Target, a response regulator from Planctomycetia: MGNEAIMHYGQTIGRPLEILLVEDSLLDAHTAIAALRDGEINHRLTLVRDGEEALNFLHRVGCFSRAPRPDIILLDLHLPKRDGLSVLKEVKADFSLNEIPVVVLSASDNDADQSACDDLAVESFIRKPVNFDKFVAVIRQLKQRYFLADIVLPT

Starting antibody Fv (heavy chain H: and light chain L:, each numbered sequentially): VH: QVQLPESGPRLVKPSETLSLTCSVSGESSGKTFPYLTWIRQHPGKGLEWIGNITQKGYTVYSPSLKTRLTISIDTSKNQFYLRLNSATAADTAVYYCARLSLKKDPRTGEVTTDTVWGQGTTVTVSS VL: DIVMTQSPLSLPVTPGEPASISCRSSQSVVDTDGHTFLDWYLQKPGQSPQLLIYLVSNRASGVPDRFSGSGSGTYFTLKISRVEAEDVGVYYCMQNVGSRFTFGQGTKVEIK

Predicted starting complex, target first:
């Protein structure tokens, strides 16, 4: 990876935004994937479909031994057995991972999701369906807080 | 000179709650990420990790204990707590609190680790 | 969960001779930033554990240079170049990749 971008005077410019999408609904996942693919942001997206796979990805376990570090996690809390809350807590509790922003994906009419986000002080969320405008708005907010300077956003 | 004394009742009756307090005294140097940790050691056995809490209150628990376990923090008192519900004789052990502090050098990316352990307190669960 | 397996579990030693303890992890203990979170602890008789080695090979403050750590991948070694009487106790490897800690079973080092 990191091949010829390193030659730009010691600065990486325009690298893809590494996105980890945690979503068990194939319809919702494909909607998000299509929305981001059709948008004007350079990115790589990895889909995992449950919380165990998400944690294995983040800890580079098993088949994820070469997984990239995400710049952002898009996390649906409604995974089988409520694994989304466990993923969120484990990310925030980990020295290596706690600085990765987590964006919660919520159903548009689920008050329980909204209450859980409020209780956990989640920094950002997107109401499904995911579209490019919602995503860019969140990334602009996160770029100000997390200083994702390497990421080029559309105007 | 950071110290982590554990306190709490040393004899607990079966089915009651085992409760311990760890007081974190002394100052951490520099900017660190502390894991505030409970570890126990059954008689004649090795070390068993119970769980962690971060300064912001995020917890991770050992899977074998998580249904009975609560770890909490009071940063204003510099204390963190262990509560283990529904105690049984199998919970008899020496209980340690510890702080494992990690620090990343922003220039080099190098990580250093420092730890402080409490003296340990024996908790017996018996009628 | 990452299982840490030590060998041997009991290690009788003669003062002045070297000692070596191995530790295997069931999976990688390298975090997403490339740091290997493998530590060694010593619990002397009647005492709390104390940190000896962190991140594979770094000696903790105050630890004599007769202690050294090495390894990569999933196999790690603690060496004591010349065992002294004060080195008796139980040695543990521990991983702290992620938010869960796992200890090895312990290696009891005793004078014989």
């Amino acid at each position: 990876m990191g091949n010829e971008a390193i030659m730009h005077y010691g600065q990486t410019i325009g690298r893809p935004l590494e996105i980890l999408l945690v979503e068990d609904s194939l319809l919702d996942a494909h909607t998000a994937i299509a929305a981001l693919r059709d948008g004007e942001i350079n990115h790589r997206l990895t889909l995992v479909r449950d919380g165990e796979e998400a944690l294995n990805f983040l800890h580079r376990v098993g088949c994820f031994s070469r997984a990239p570090r995400p710049d952002i996690i898009l996390l649906d809390l409604h995974l089988p057995k409520r694994d989304g809350l466990s993923v969120l807590k484990e990310v925030k509790a980990d020295f290596s991972l706690n600085e990765i922003p987590v964006v919660v994906l919520s159903a548009s009419d689920n008050d329980a999701d909204q209450s859980a986000c409020d209780d956990l002080a989640v920094e950002s969320f997107i109401r499904k369906p995911v579209n490019f405008d919602k995503f860019v708005a969140v990334i602009r907010q996160l770029k100000q807080r997390y200083f994702l300077a390497d990421i080029v956003l559309p105007t | 000179q950071v110290q982590l004394p554990e306190s709490g009742p040393r004899l607990v009756k079966p089915s009651e709650t085992l409760s311990l307090t760890c007081s974190v005294s002394g100052e951490s140097s520099g900017k660190t990420f502390p894991y505030l940790t409970w570890i126990r050691q059954h008689p004649g056995k090795g070390l068993e990790w119970i769980g962690n809490i971060t300064q912001k209150g995020y917890t991770v628990y050992s899977p074998s204990l998580k249904t009975r376990l609560t770890i909490s923090i009071d940063t204003s008192k510099n204390q963190f707590y262990l509560r283990l519900n529904s105690a049984t004789a199998a919970d008899t052990a020496v209980y340690y609190c510890a702080r494992l502090s990690l620090k990343k050098d922003p220039r080099t990316g190098e990580v250093t680790t420092d730890t402080v352990w409490g003296q340990g307190t024996t908790v017996t669960v018996s009628s | 969960d990452i299982v840490m397996t030590q060998s041997p579990l009991s290690l009788p030693v003669t003062p002045g001779e070297p000692a070596s303890i191995s530790c295997r992890s069931s999976q990688s203990v390298v975090d997403t930033d490339g740091h290997t979170f493998l530590d060694w602890y010593l619990q002397k008789p009647g005492q709390s554990p104390q940190l000896l080695i962190y991140l594979v090979s770094n000696r903790a403050s105050g630890v004599p240079d007769r202690f050294s750590g090495s390894g990569s991948g999933t196999y790690f070694t603690l060496k004591i170049s010349r065992v002294e009487a004060e080195d008796v106790g139980v040695y543990y490897c521990m991983q702290n990749v992620g938010s869960r800690f796992t200890f090895g079973q312990g290696t009891k080092v005793e004078i014989k």

All structures and binding effects described here come from computation, and none has been measured.

What does H:F33L + H:V111S + L:G98Y + L:S99F do to the starting design?

Prediction: The variant scores far below it and has no reliable binding pose. In the start, H:Phe33 rests on target Ala93, Asp94, Phe95 and Asn98, H:Val111 touches Phe95, and L:Ser99 makes a backbone hydrogen bond to Asp94. Shrinking the heavy-chain residues may uncover Phe95, while new rings in CDR-L3 may crowd the interface.

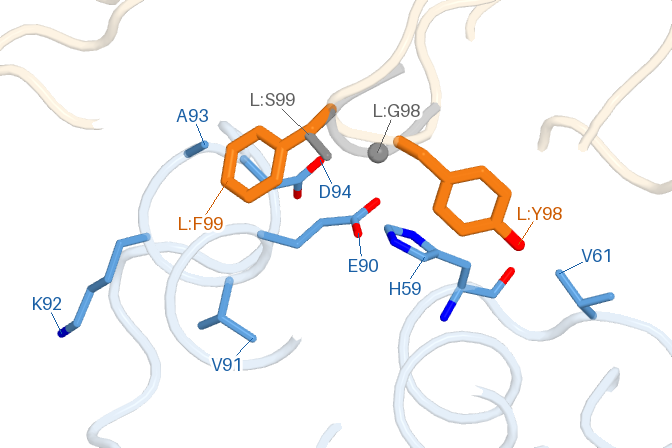
L:S99F and L:G98Y, overlaid on the earlier pose near His59 and Asp94, with old side chains gray, new ones orange and target residues blue. Here and below, any dashes link polar atoms that lie close in one sampled model; the text counts only contacts that most of the models share.

How does H:T54V + H:Y58K + H:V60P + H:L102P fare?

Prediction: A much weaker binder is expected, with no dependable pose. H:Thr54 and H:Tyr58 in CDR-H2 normally cover target Ala93, the tyrosine also meets Lys92, and H:Leu102 in CDR-H3 lies against Phe95. Lysine could repel Lys92, and the prolines could distort their loops.

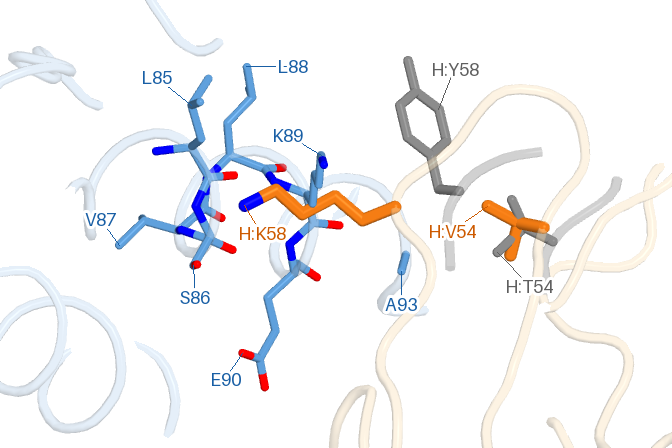
H:Y58K and H:T54V on the earlier pose, near target Lys89, Glu90 and Ala93.

What about H:Y35T + H:L102R?

Prediction: The pair greatly destabilizes the modelled complex, leaving its pose uncertain. Both original residues contact target Phe95, and H:Tyr35 also hydrogen-bonds to its backbone. Threonine is probably too short to reach, and charged arginine is a poor substitute for leucine beside that ring.

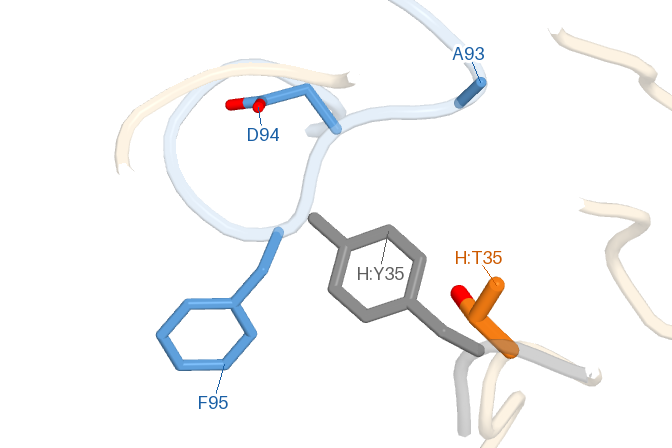
H:Y35T on the earlier pose, beside target Ala93, Asp94 and Phe95.

What follows from L:D31T + L:T32R + L:D33G + L:G98R?

Prediction: This scores far below the start, without a credible pose. In CDR-L1, L:Asp31 hydrogen-bonds to target Ser96, L:Thr32 touches Arg69, and L:Asp33 forms a salt bridge with Arg69. Removing acids and adding arginines plausibly turns attraction into repulsion.

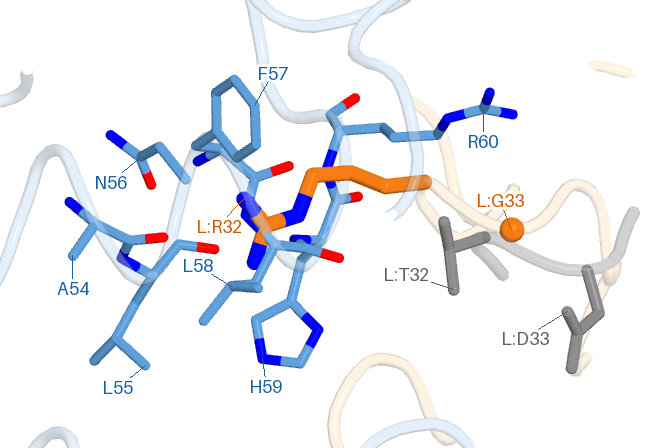
L:T32R and L:D33G on the earlier pose, near target Leu58, His59 and Arg60.

What does H:V60D do alone?

Prediction: It is expected to make a far weaker binder, and no pose is convincing. H:Val60 only grazes target Ala93, so lost contact hardly explains this. The new charge may be poorly solvated or repelled by nearby target Glu90.

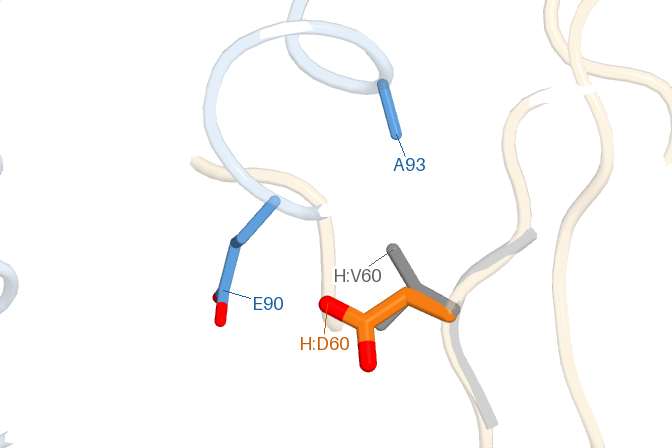
H:V60D on the earlier pose, near target Glu90 and Ala93.

And L:T32I?

Prediction: It stabilizes the modelled complex and becomes the best design so far. Threonine touched only target Arg69. L:Ile32 also reaches Leu58 and Pro68, and its backbone hydrogen-bonds to Arg60. A larger, nonpolar side chain appears to suit this hydrophobic patch.

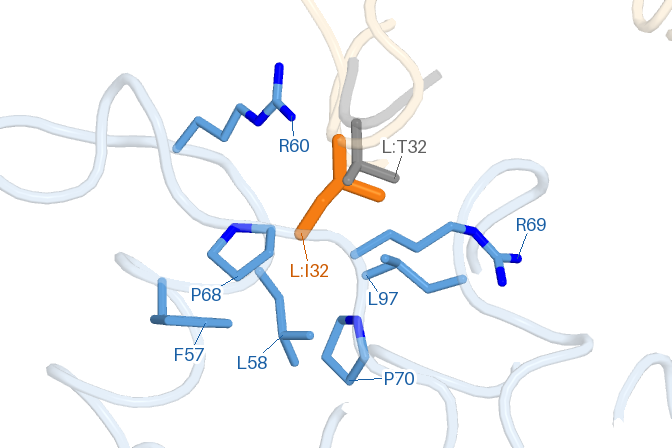
L:T32I among target Leu58, Arg60, Pro68 and Arg69.

What is the effect of H:T54M?

Prediction: It scores below the best design so far and is dropped. Methionine meets target Ala93 just as threonine does, and L:Ser99 gains contact with Ala93 too. These contacts do not explain the decline, though a long, flexible side chain may cost more to hold still.

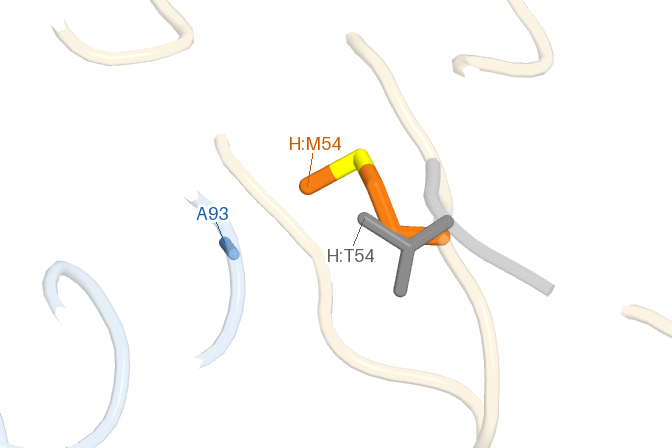
H:T54M beside target Ala93.

How does L:D33N + L:S99A compare?

Prediction: A stronger binder is expected, and both substitutions are kept. L:Asn33 trades the salt bridge for a hydrogen bond to target Arg69 and adds another to the Ser96 backbone; an amide can donate as well as accept such bonds. L:Ala99 settles against Asp94, which serine only brushes in the preceding design. Either change could account for the gain.

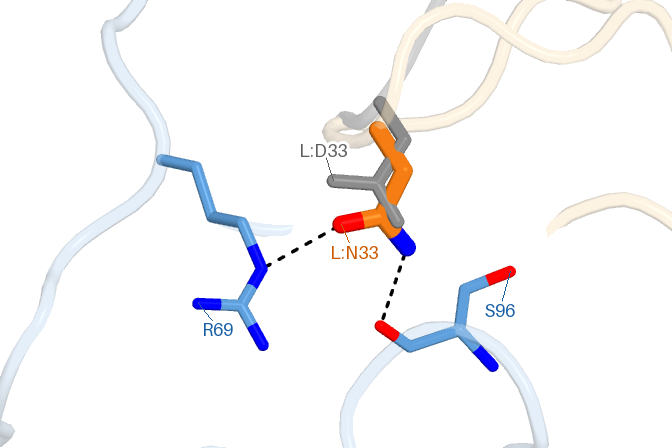
L:D33N with target Arg69 and Ser96.

What happens with H:S101D?

Prediction: It scores about level with the best design so far and is not adopted. Neither residue at this CDR-H3 position makes lasting contact with the target. Elsewhere, H:Tyr58 loses its packing against target Leu120, with little apparent cost.

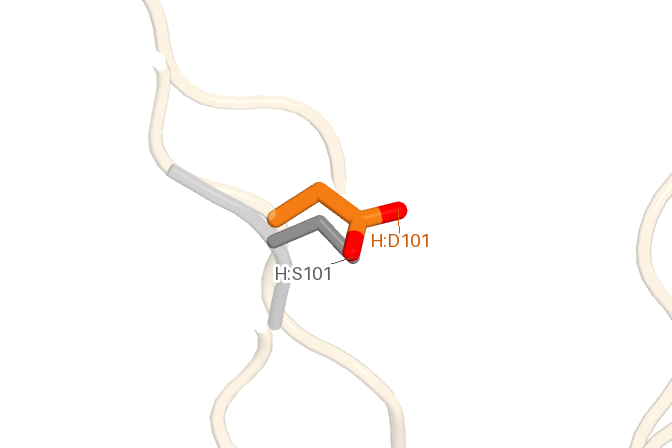
H:S101D, with no target residue near enough to draw.

Where does H:R107Y + L:F37L + L:N96G + L:G98A lead?

Prediction: The set scores above the best design so far and replaces it. L:Ala98 rests on target His59, which glycine scarcely reached. L:Ile32 gives up its bond to Arg60 but spreads onto Ala67, Pro70 and Leu97, and L:Arg100 is no longer close to the like charge of target Arg82.

L:Leu37 loses the phenylalanine's contact with Phe95, while H:107 and L:96 make no steady target contact before or after. A subtle repositioning may explain the gain, but no single substitution can be credited.

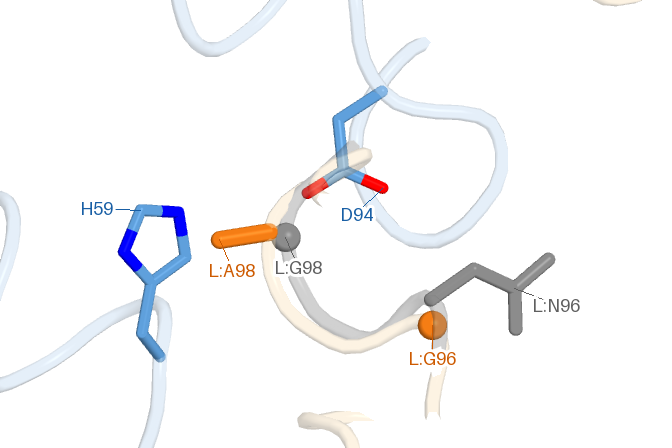
L:G98A and L:N96G near target His59 and Asp94.

What comes of H:Y58R?

Prediction: The modelled complex is greatly destabilized and has no trustworthy pose. H:Tyr58 lies against target Lys92, Ala93 and Leu120 and hydrogen-bonds to the Leu120 backbone. Arginine probably cannot replace the ring's fit, and it brings positive charge toward Lys92.

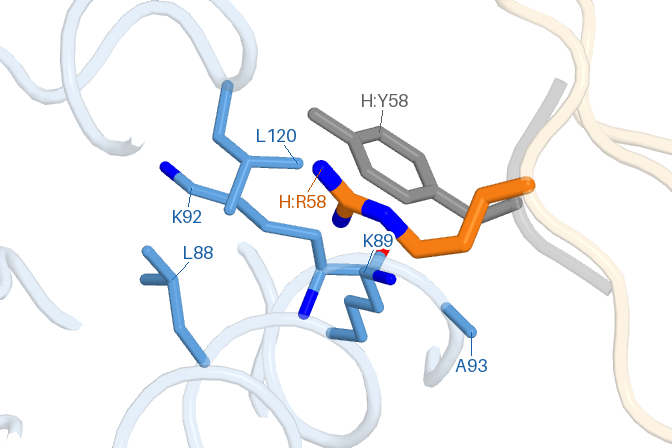
H:Y58R on the earlier pose, near target Lys92, Ala93 and Leu120.

How does L:N33Q + L:A98K turn out?

Prediction: It scores far below the best design so far, with the pose unresolved. Glutamine retains the amide, but its extra length may spoil the bonds L:Asn33 makes to target Arg69 and Ser96. Lysine may be too bulky or too charged where L:Ala98 meets His59.

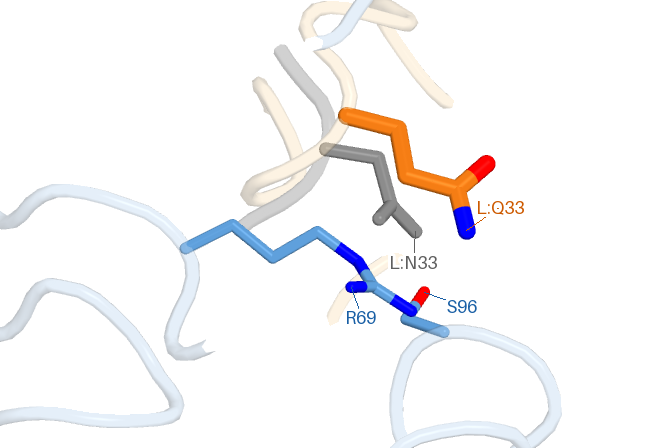
L:N33Q on the earlier pose, beside target Arg69 and Ser96.

What about L:I32T + L:N33D + L:A98G + L:A99G?

Prediction: A far weaker binder is expected, again lacking a reliable pose. The round removes the isoleucine's broad packing, the asparagine's amide, and the methyl groups facing target His59 and Asp94. Thr, Asp and Gly at L:32, L:33 and L:98 all occur in the start, so the loss of pose may reflect L:Gly99 or the changed surroundings.

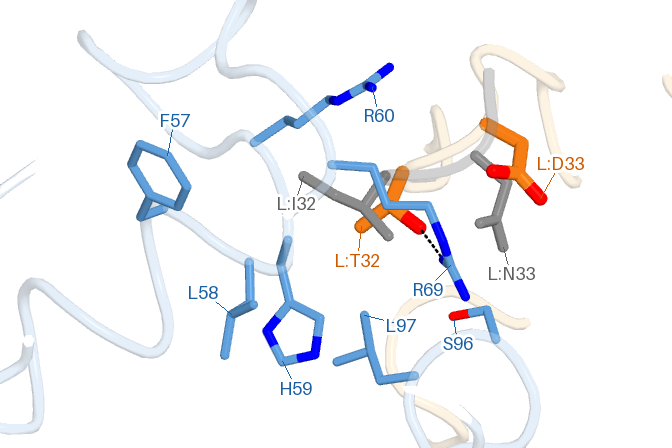
L:I32T and L:N33D near target Leu58, Arg69, Ser96 and Leu97.

What does H:Y35F + H:Y58Q bring?

Prediction: The pair strongly destabilizes the modelled complex, and no clear pose emerges. Phenylalanine lacks the hydroxyl available for bonding to the target Phe95 backbone, while glutamine removes the ring covering Lys92, Ala93 and Leu120. Either loss could be responsible.

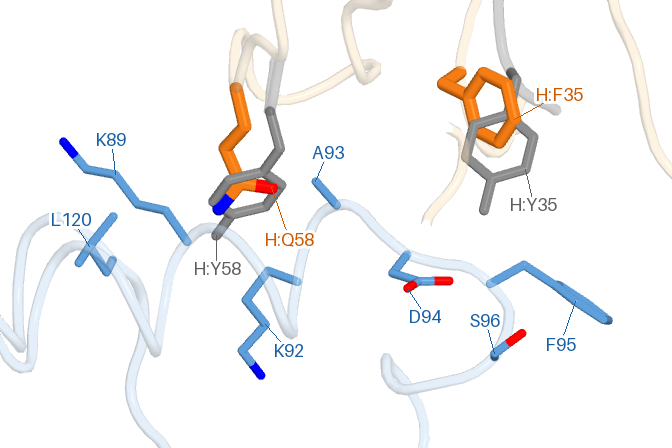
H:Y58Q and H:Y35F on the earlier pose, near target Lys92, Phe95 and Leu120.

And H:L102I + L:N33F + L:L37F + L:A98Q?

Prediction: This scores far below the best design so far, although it keeps a pose. H:Ile102 and L:Phe37 both touch target Phe95, L:Gln98 still meets His59, and backbone bonds form to Arg60 and Asp94. However, L:Phe33 lies against Arg69 and Ser96 without the asparagine's hydrogen bonds, and L:Ile32 loses Ala67 and Leu97. Those losses may outweigh the gains.

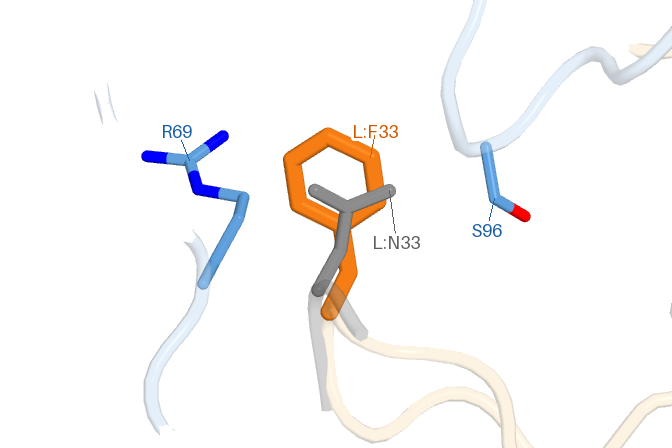
L:N33F beside target Arg69 and Ser96.

The best design overall comes from round 10 and scores far above the start, with a confidently predicted interface. It carries H:R107Y + L:T32I + L:D33N + L:F37L + L:N96G + L:G98A + L:S99A.

Final sequence: VH: QVQLPESGPRLVKPSETLSLTCSVSGESSGKTFPYLTWIRQHPGKGLEWIGNITQKGYTVYSPSLKTRLTISIDTSKNQFYLRLNSATAADTAVYYCARLSLKKDPYTGEVTTDTVWGQGTTVTVSS VL: DIVMTQSPLSLPVTPGEPASISCRSSQSVVDINGHTLLDWYLQKPGQSPQLLIYLVSNRASGVPDRFSGSGSGTYFTLKISRVEAEDVGVYYCMQGVAARFTFGQGTKVEIK

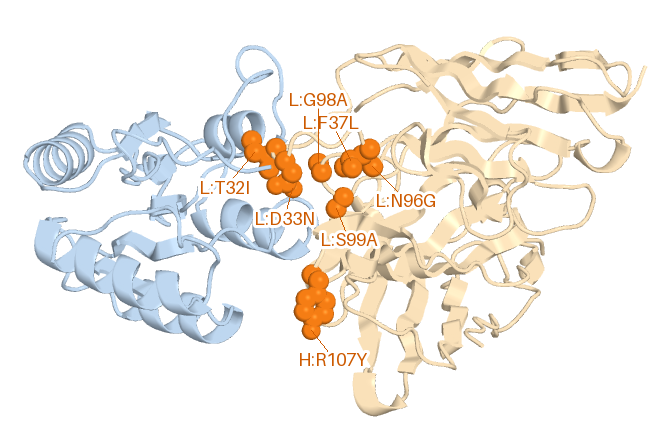
The whole final complex, with the target pale blue, the binder pale orange and side chains that differ from the start as orange spheres.

What does this target want from a binder?

The predictions favor aromatic and nonpolar cover for target Phe95, supplied by H:Phe33, H:Tyr35 and H:Leu102. Along the neighboring helix, they favor compact H:Thr54 against Ala93 and tyrosine at H:58, whose ring and hydroxyl suit Lys92 and Leu120.

On the light chain, the clearest single gain is hydrophobic L:Ile32, which ends up against target Leu58, Ala67 through Pro70, and Leu97. The best design flanks it with short hydrogen-bonding residues, L:Asp31 and L:Asn33, for Ser96 and Arg69. Small alanines at L:98 and L:99 meet His59 and Asp94, and L:Arg100 pairs with Glu90.

The predictions argue against arginine at H:58, aspartate at H:60 and methionine at H:54, each tested alone. With less certainty, since they come from combined substitutions, they also discourage stripping the cover from Phe95, lengthening L:33, or placing bulky or positive side chains at L:98.